A phenylalanine sits in the loop at the very start of the target, a DUF937 domain-containing protein from Acetobacteraceae. The site runs from that loop along a short helix and takes in a second loop and helix later in the chain. The binder is an antibody Fv.

Target: MGLFNGISGLISGLAEGQPAGSLAEALEGSGISLSDLTQTLRQSDLGPHVASWLGAGENLPVSVEDVRQALGDPLVERIAAQFGIDTSAAAQLLAQHLPAAVSQAAPGDETTDDE

Starting design: VH: QVQLPESGPRLVKPSETLSLTCSVSGESVNNETIIWTWIRQHPGKGLEWIGNIFLGEVTLYSPSLKTRLTISIDTSKNQFYLRLNSATAADTAVYYCARMNWERIGPGHLYFAMDVWGQGTTVTVSS VL: DIVMTQSPLSLPVTPGEPASISCRSSQSLVDDDGNNYFDWYLQKPGQSPQLLIYLASKRASGVPDRFSGSGSGTYFTLKISRVEAEDVGVYYCMQTWEGHQTFGQGTKVEIK

The predicted pose of the binder on its target:
């Protein structure tokens, strides 16, 4: 499967105004839920960042290196393979888009869409 | 109408950094559905892909250039950039920026192609 | 790397006659849905490249219908049904199967 095949699904979803849903759907194919990623990050040195993403204020940014350290290389490599990109690009994609995706994601309750 | 003029120094000394700018007009460089691309063409040779930047700041680089290459974006100036460290004579080329735009070919499935190119800028790496 | 091999590398043509260029890839470029991740570009003398054909067979906007692309998997053909003087230049095939995109060597088309 060509490189832009994995990316085209994500880009199509983002263009339709569904950033949290589109990232979550793209990750599902690799066996990874957004909620599991959030929990992993919450238990890492990025706990304060995750708290900011879930809160009312601005989302604290994260670096590519912080994401790699918090998630670990095996998980980043699985995500890279799912998207058909290298691990550097996968870590960059997560650092850029994960804060907004976590901020917008439902906490497992159907009433969260009233945001 | 989208236009992508390239600019930068025409002469770069060996070991220095080759730096180029692509100025985007007619479209926002921050459009997350677009893949922004650098291509080069050595004297009398064919085309060589250098790298892309997309989804804000995600980058893909040619493996042969990856260790020397940085592609970046400045949304406030509507520009994206090429930096190639430690230049050698082998980096002498015409450099193009290009837009990879999409066409939908199925549910959640887009095909990307370079539908708009800049006019090209010649860079010579020489003492 | 996926190697793209064009033939011929030089193609002298007579206006009004047909022309054909082939490109072979070292790996298959077709997905399970039948999409071929393969494009043709034309670089006219003194100009930057322009997209001519994408998805192996679809003409880009503004490209005359005398240009047609065909092929699948590892072998692709560009045909010009009646060459015109403005069709001179170097034609490049390109694969978009891998992120390390690669071009063929180019086929120089010139009036004989």
């Amino acid at each position: 499967m060509g490189l832009f095949n994995g990316i085209s699904g994500l880009i199509s979803g983002l263009a339709e105004g569904q950033p949290a849903g589109s990232l979550a759907e793209a990750l599902e194919g690799s066996g990874i839920s957004l909620s599991d990623l959030t929990q992993t990050l919450r238990q890492s040195d990025l706990g304060p960042h995750v708290a900011s993403w879930l809160g009312a204020g601005e989302n604290l940014p994260v670096s590519v290196e912080d994401v790699r350290q918090a998630l670990g290389d095996p998980l980043v490599e699985r995500i890279a393979a799912q998207f058909g990109i290298d691990t550097s690009a996968a870590a960059q994609l997560l650092a850029q888009h994960l804060p907004a995706a976590v901020s917008q994601a439902a906490p497992g309750d159907e009433t969260t869409d009233d945001e | 109408q989208v236009q992508l003029p390239e600019s930068g120094p025409r002469l770069v000394k060996p070991s220095e950094t080759l730096s180029l700018t692509c100025s985007v007009s007619g479209e926002s460089v921050n459009n997350e559905t677009i893949i922004w691309t650098w291509i080069r063409q050595h004297p009398g040779k064919g085309l060589e892909w250098i790298g892309n930047i997309f989804l804000g700041e995600v980058t893909l680089y040619s493996p042969s250039l990856k260790t020397r290459l940085t592609i970046s974006i400045d949304t406030s100036k509507n520009q994206f950039y090429l930096r190639l460290n430690s230049a050698t004579a082998a980096d002498t080329a015409v450099y193009y920026c290009a837009r990879m735009n999409w066409e939908r070919i199925g549910p959640g499935h887009l095909y990307f192609a370079m539908d708009v190119w800049g006019q090209g800028t010649t860079v010579t790496v020489s003492s | 790397d996926i190697v793209m091999t064009q033939s011929p590398l030089s193609l002298p043509v007579t206006p009004g006659e047909p022309a054909s260029i082939s490109c072979r890839s070292s790996q298959s470029l077709v997905d399970d849905d039948g999409n071929n991740y393969f494009d043709w570009y034309l670089q006219k003398p003194g100009q930057s490249p322009q997209l001519l054909i994408y998805l192996a067979s679809k003409r880009a906007s503004g490209v005359p219908d005398r240009f047609s692309g065909s092929g699948s998997g590892t072998y692709f053909t560009l045909k010009i049904s009646r060459v015109e003087a403005e069709d001179v230049g170097v034609y490049y095939c390109m694969q978009t199967w891998e992120g390390h995109q690669t071009f063929g060597q180019g086929t120089k088309v010139e009036i004989k």

All structures here are computed, and so is every judgment of whether an edit strengthens, weakens or preserves binding. Numbering runs sequentially along each chain, not by an antibody scheme. Binder residues are marked heavy or light, and unmarked residues belong to the target.

## Mutant 1: heavy F112D

Heavy Phe112, in CDR-H3, rests against Phe4 and Ile11. The predicted affinity conferred by F112D trails far behind that of the running best, which is the starting design. No reliable pose emerges. A short, charged side chain probably cannot cover these hydrophobic residues, and burying it would cost it its surrounding water.

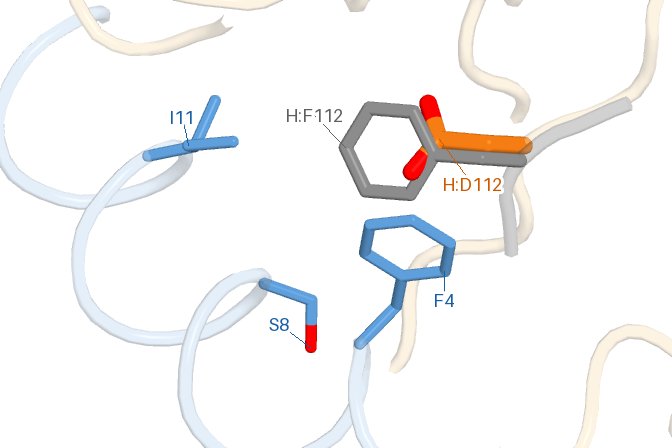
Heavy F112D laid onto the earlier design's pose near Phe4, Ser8 and Ile11, with the old side chain gray, the new one orange and target residues blue. Each close-up shows one of several predicted models, with close polar atoms joined by dashes; a bond that most other predictions lack is treated as absent in the text.

## Mutant 2: heavy L110N

Heavy Leu110, also in CDR-H3, lies against Ser8, Ile11 and Ser12 and hydrogen-bonds to Ser8 through its backbone. The L110N change seems to hurt predicted binding badly, and the complex cannot be placed with confidence. Asparagine is about the size of leucine, so its polarity beside Ile11 is the likelier problem.

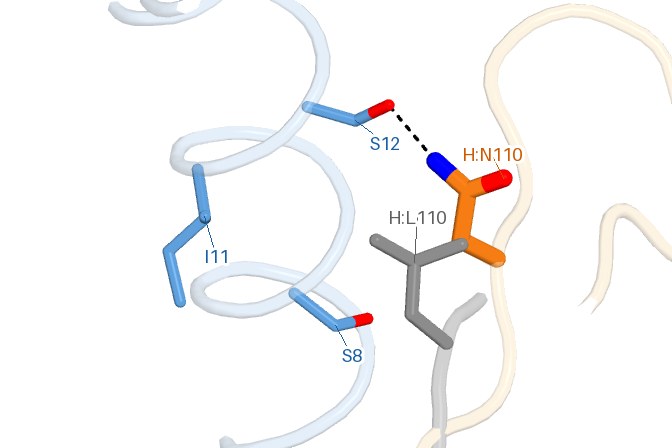
Heavy L110N with Ser8, Ile11 and Ser12.

## Mutant 3: heavy V58E

Heavy Val58, in CDR-H2, meets Ala89, Gln92 and Leu93 on the later helix. Modelled affinity after V58E is sharply reduced, and the pose is uncertain. Glutamate presumably brings too much length and charge to a largely nonpolar patch.

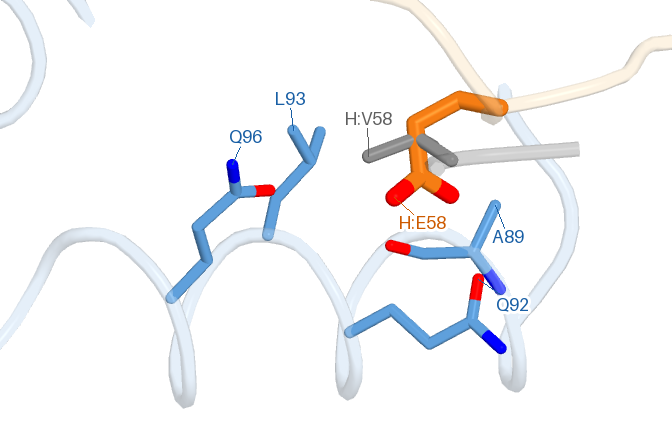
Heavy V58E with Ala89, Gln92, Leu93 and Gln96.

## Mutant 4: heavy L60V and F112D

Heavy Leu60, in CDR-H2, contacts Ile85 and Asp86, while heavy Phe112 covers Phe4 and Ile11. The double mutant is predicted to engage the target far less strongly than the running best does, with no dependable pose. F112D alone already does comparable damage, so this says little about valine at heavy 60.

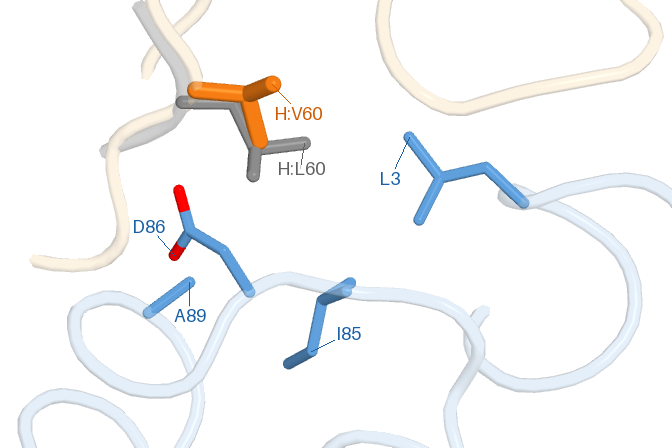
Heavy L60V laid onto the earlier design's pose near Leu3, Ile85, Asp86 and Ala89.

## Mutant 5: heavy F54Y and R104Y

Heavy Phe54, in CDR-H2, leans on Ile7. Heavy Arg104, in CDR-H3, hydrogen-bonds to Ser12 and forms a salt bridge with Glu16. Per the model, the pair probably lowers affinity a great deal. The binder finds no convincing placement. One edit adds a hydroxyl near a hydrophobic residue and the other removes a charge pair, and either could be responsible.

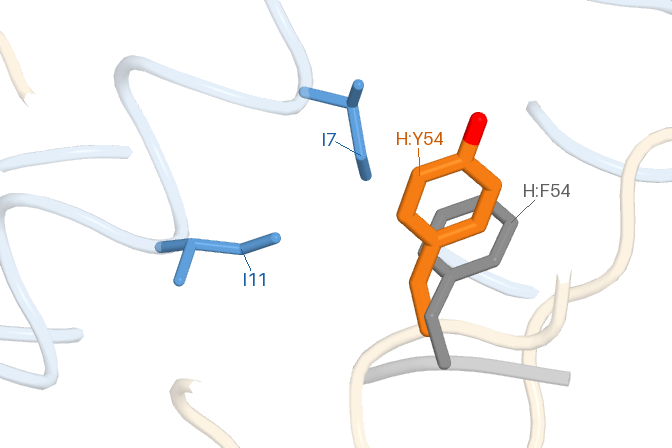
Heavy F54Y with Ile7 and Ile11.

## Mutant 6: heavy R104K and H109G

Heavy Arg104 reaches Ser12 and Glu16, and heavy His109, in the same loop, only grazes Asn5 and Ser8. The computed affinity conferred by these edits roughly equals that of the running best, and neither is kept.

Heavy Lys104 makes no lasting contact, and heavy Gly109 stays marginal. Heavy Glu32 gains a hydrogen bond to the Ala15 backbone, while heavy Leu110 loses its packing on Ile11 and Ser12. The Glu16 salt bridge appears dispensable, unless gains elsewhere mask its loss.

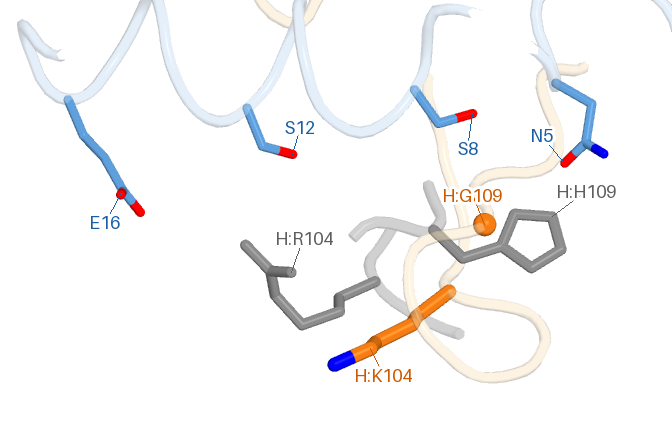
Heavy R104K and H109G with Asn5, Ser8, Ser12 and Glu16.

## Mutant 7: heavy L55W and light W97R

Heavy Leu55, in CDR-H2, contacts Leu10 and Ile11, and its backbone bonds to His97. Light Trp97, in CDR-L3, covers Met1 and Gly2 and makes a backbone-to-backbone hydrogen bond with Leu3. Together the changes seem to weaken predicted binding, and no trustworthy pose results. Tryptophan may crowd the leucine's space, or arginine may be a poor partner for Met1, but the two effects cannot be separated.

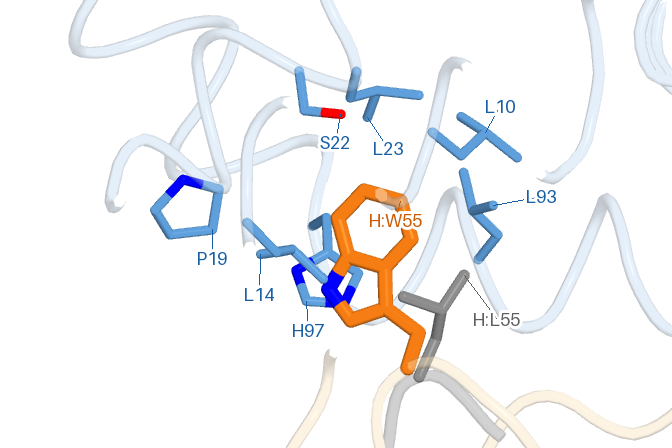
Heavy L55W with Leu10, Leu14, Leu23, Leu93 and His97 among the target residues drawn.

## Mutant 8: heavy E32S and R104I

Heavy Glu32, in CDR-H1, brushes Ile11, Leu14 and His97, and heavy Arg104 pairs with Glu16 and Ser12. Predicted affinity after both edits is essentially unchanged, so the starting design remains the running best.

Heavy Ser32 stays peripheral, and heavy Ile104 has no stable partner. Losing the salt bridge is again tolerated, which casts some suspicion on F54Y in mutant 5, though tyrosine at heavy 104 could be harmful in its own way.

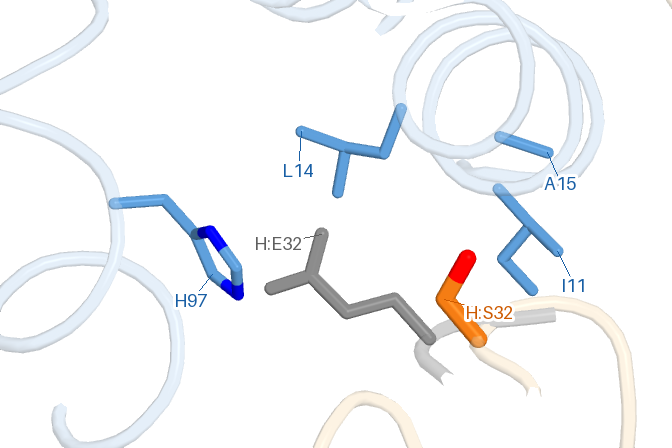
Heavy E32S with Ile11, Leu14, Ala15 and His97.

## Mutant 9: heavy H109D and light W97M

Heavy His109 skims Asn5 and Ser8, while light Trp97 lies over Met1 and Gly2 and bonds to the Leu3 backbone. This mutant is predicted to engage the target more strongly than the running best does, and both edits carry forward.

Heavy Asp109 remains at the fringe. Light Met97 keeps Met1 and the Leu3 bond but no longer packs against Gly2. A flexible side chain may suit the target's terminus, but the contacts do not explain the gain or assign it to either edit.

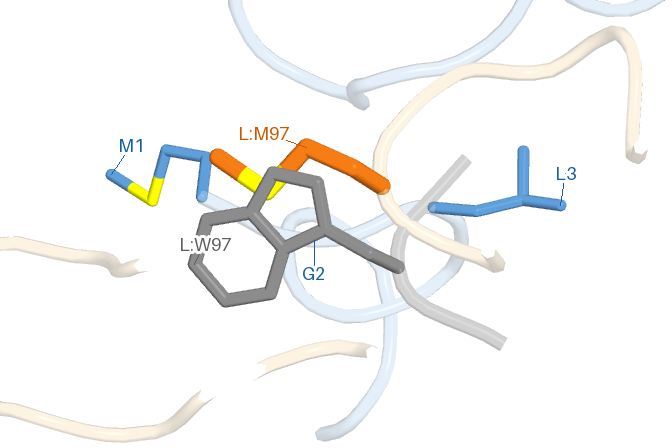
Light W97M with Met1, Gly2 and Leu3.

## Mutant 10: light G99W

Light Gly99, in CDR-L3, makes only slight contact with Leu3. Per the model, G99W probably boosts affinity, and it joins the running best.

The new indole ring lies against Ile85 and Asp86, and light Thr96 now contacts Leu3. Light Met97 loses its Leu3 bond, and heavy Met100 leaves Phe4. Filling the space beside the second loop with a broad, mostly nonpolar ring likely outweighs those losses.

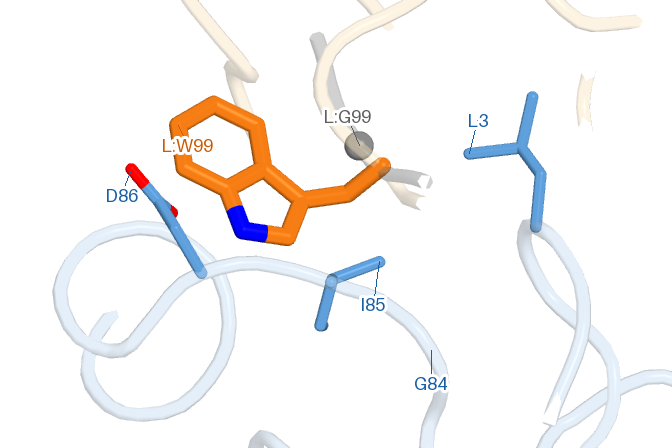
Light G99W with Leu3, Gly84, Ile85 and Asp86.

## Mutant 11: light Y37R

Light Tyr37, in CDR-L1, sits against Gly2 and hydrogen-bonds to Asn5. The predicted affinity conferred by Y37R exceeds that of the running best, and the edit is kept.

Light Arg37 preserves both interactions, packs against Asn5 as well, and adds a hydrogen bond to the Leu3 backbone. A long side chain ending in several hydrogen-bond donors plausibly suits a loop with exposed carbonyls.

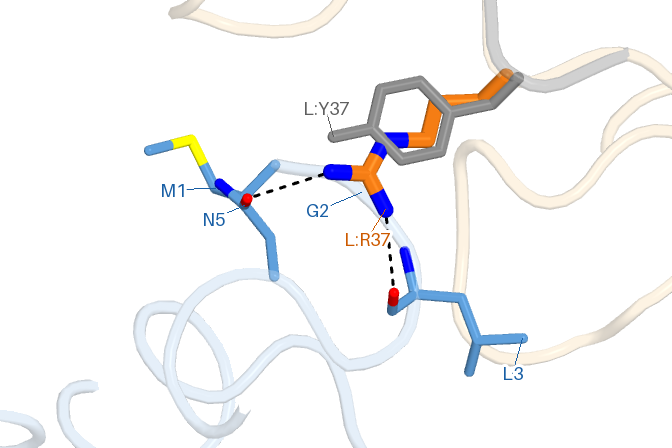
Light Y37R with Met1, Gly2, Leu3 and Asn5.

## Mutant 12: heavy F54Y and T59S

Heavy Phe54 now contacts both Phe4 and Ile7. Heavy Thr59, in CDR-H2, bonds to Gln92 through both backbone and side chain. These changes seem to hurt modelled binding severely.

Heavy Tyr54 keeps the same partners, but heavy Ser59 retains only the backbone bond. Nearby, heavy Leu55 loses Ile11 and trades its His97 bond for one to Gln96, which heavy Glu57 releases. CDR-H2 appears to shift as a whole. Both mutants containing F54Y fare very poorly, although neither isolates it.

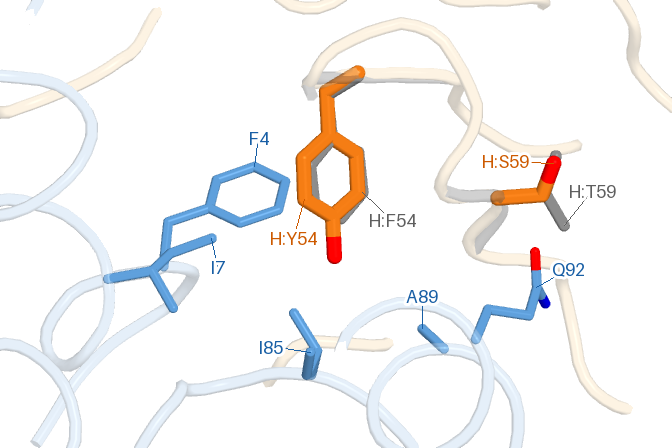
Heavy F54Y and T59S with Phe4, Ile7, Ile85, Ala89 and Gln92.

## Mutant 13: heavy F112Y

This edit adds a hydroxyl to the heavy-chain ring that covers Phe4 and Ile11. Computed affinity after F112Y is reduced.

Heavy Tyr112 still touches both, but heavy Leu110 loses Ile11, heavy Thr33 loses Ala15, and the heavy Leu55 bond to His97 breaks. The hydroxyl may push the surfaces out of register. Taken with F112D, this suggests that the position prefers a wholly nonpolar side chain.

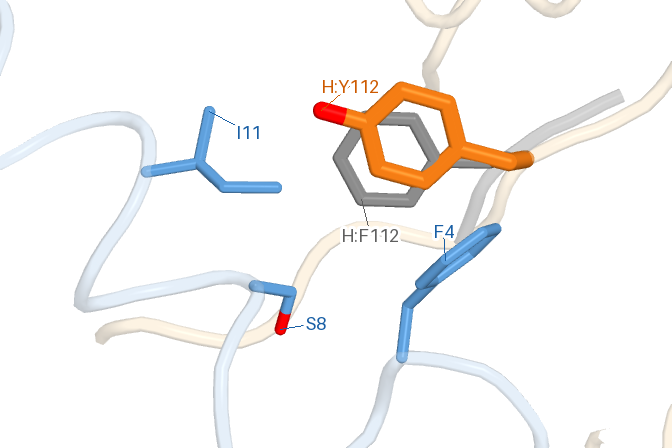
Heavy F112Y with Phe4, Ser8 and Ile11.

## Mutant 14: light R37V

Light Arg37 lies against Gly2 and Asn5 and bonds to Asn5 and the Leu3 backbone. The R37V mutant is expected to engage the target less strongly than the running best does.

Light Val37 scarcely reaches Gly2 and makes neither bond. As with Y37R, the likely lesson is that this position rewards reach and hydrogen-bond donors.

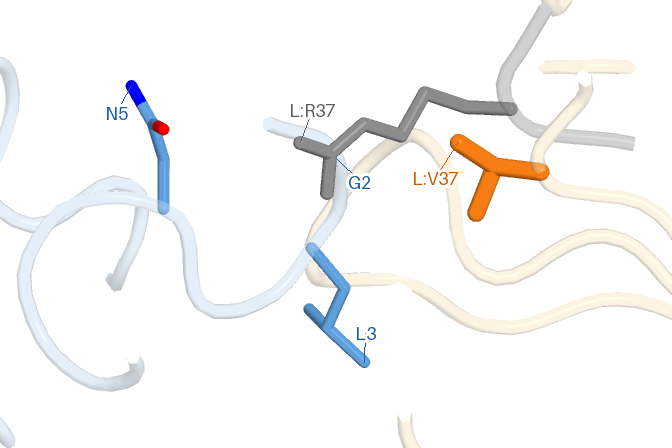
Light R37V with Gly2, Leu3 and Asn5.

## Mutant 15: heavy F54L and L110F

Heavy Phe54 spans Phe4 and Ile7, while heavy Leu110 contacts Ile11 and Ser12 and bonds to Ser8 through its backbone. Per the model, exchanging these two side chains probably lowers affinity.

Heavy Leu54 loses Ile7, heavy Phe110 loses Ile11, and the CDR-H2 backbone bonds to Gln96 and His97 disappear. Both replacements are hydrophobic, so shape seems to matter too, though the cost cannot be divided between them.

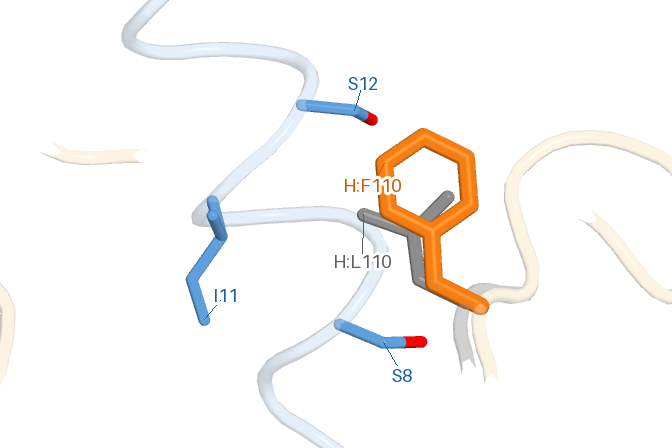
Heavy L110F with Ser8, Ile11 and Ser12.

## Mutant 16: heavy I34K and G108R

Heavy Ile34, in CDR-H1, has no consistent target contact. Heavy Gly108, in CDR-H3, makes a backbone-to-backbone hydrogen bond with Gly9. The predicted affinity conferred by the pair exceeds that of the running best, and both edits carry forward.

Heavy Arg108 gives up the Gly9 bond for a salt bridge with Glu25, while heavy Lys34 stays clear of the target. Heavy Met100 regains Phe4, and light Arg37 loses its Asn5 bond. The salt bridge is the most visible explanation, but both edits add positive charge opposite an acidic target, and neither is tested alone.

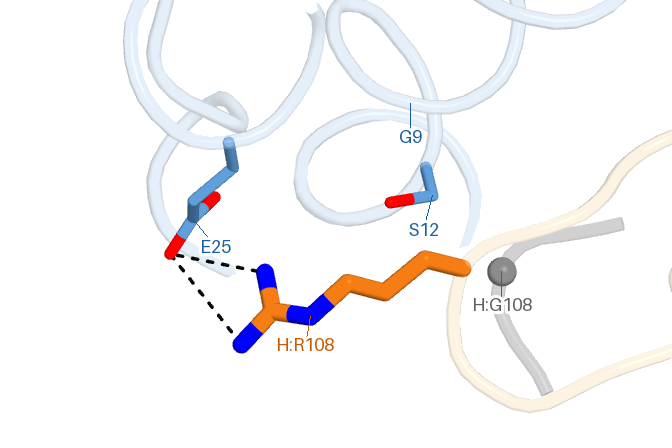
Heavy G108R with Gly9, Ser12 and Glu25.

## Mutant 17: heavy L60I

Heavy Leu60 now contacts Phe4 as well as Ile85 and Asp86. The L60I change seems to hurt predicted binding greatly, and it is not kept.

Heavy Ile60 holds only Ile85. Heavy Phe54 also loses Phe4, and heavy Glu57 loses its Gln96 bond. Isoleucine branches closer to the backbone than leucine and probably cannot fill the same space between the two loops.

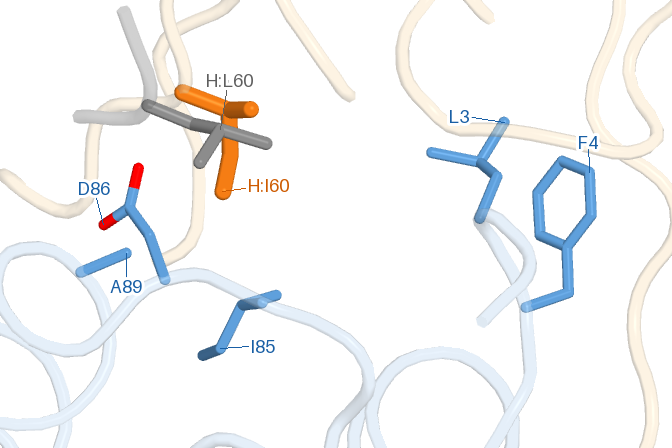
Heavy L60I with Leu3, Phe4, Ile85, Asp86 and Ala89.

## What the predictions favor

The best design overall is mutant 16, carrying heavy I34K, G108R and H109D and light Y37R, W97M and G99W. Its interface is modelled with confidence, and it is predicted to bind far better than the starting design.

Final design: VH: QVQLPESGPRLVKPSETLSLTCSVSGESVNNETKIWTWIRQHPGKGLEWIGNIFLGEVTLYSPSLKTRLTISIDTSKNQFYLRLNSATAADTAVYYCARMNWERIGPRDLYFAMDVWGQGTTVTVSS VL: DIVMTQSPLSLPVTPGEPASISCRSSQSLVDDDGNNRFDWYLQKPGQSPQLLIYLASKRASGVPDRFSGSGSGTYFTLKISRVEAEDVGVYYCMQTMEWHQTFGQGTKVEIK

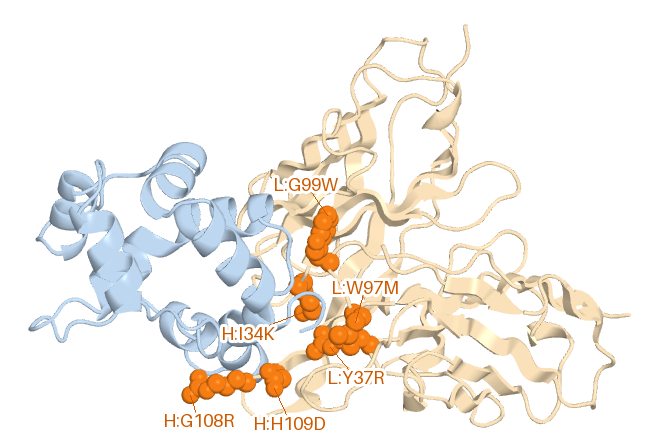
The whole final complex, with the target pale blue, the binder pale orange and the side chains that differ from the start as orange spheres.

The predictions favor a close-fitting hydrophobic core around Phe4, Ile7 and Ile11. Single edits support phenylalanine at heavy 112, leucine at heavy 60 and 110, and valine at heavy 58 against the later helix. Paired edits more tentatively support heavy Phe54, Leu55 and Thr59, in a CDR-H2 whose backbone bonds to Gln92, Gln96 and His97.

At the edges, they favor tryptophan at light 99 against Ile85 and Asp86, and arginine at light 37 to reach the Leu3 backbone. Arginine at heavy 108, facing Glu25, and methionine at light 97, facing Met1, look useful, though each arrives with a second edit. Heavy 32, 104 and 109 appear more forgiving.

They disfavor charged or polar groups in the core, a short nonpolar side chain at light 37, and even conservative core swaps such as heavy F112Y and L60I.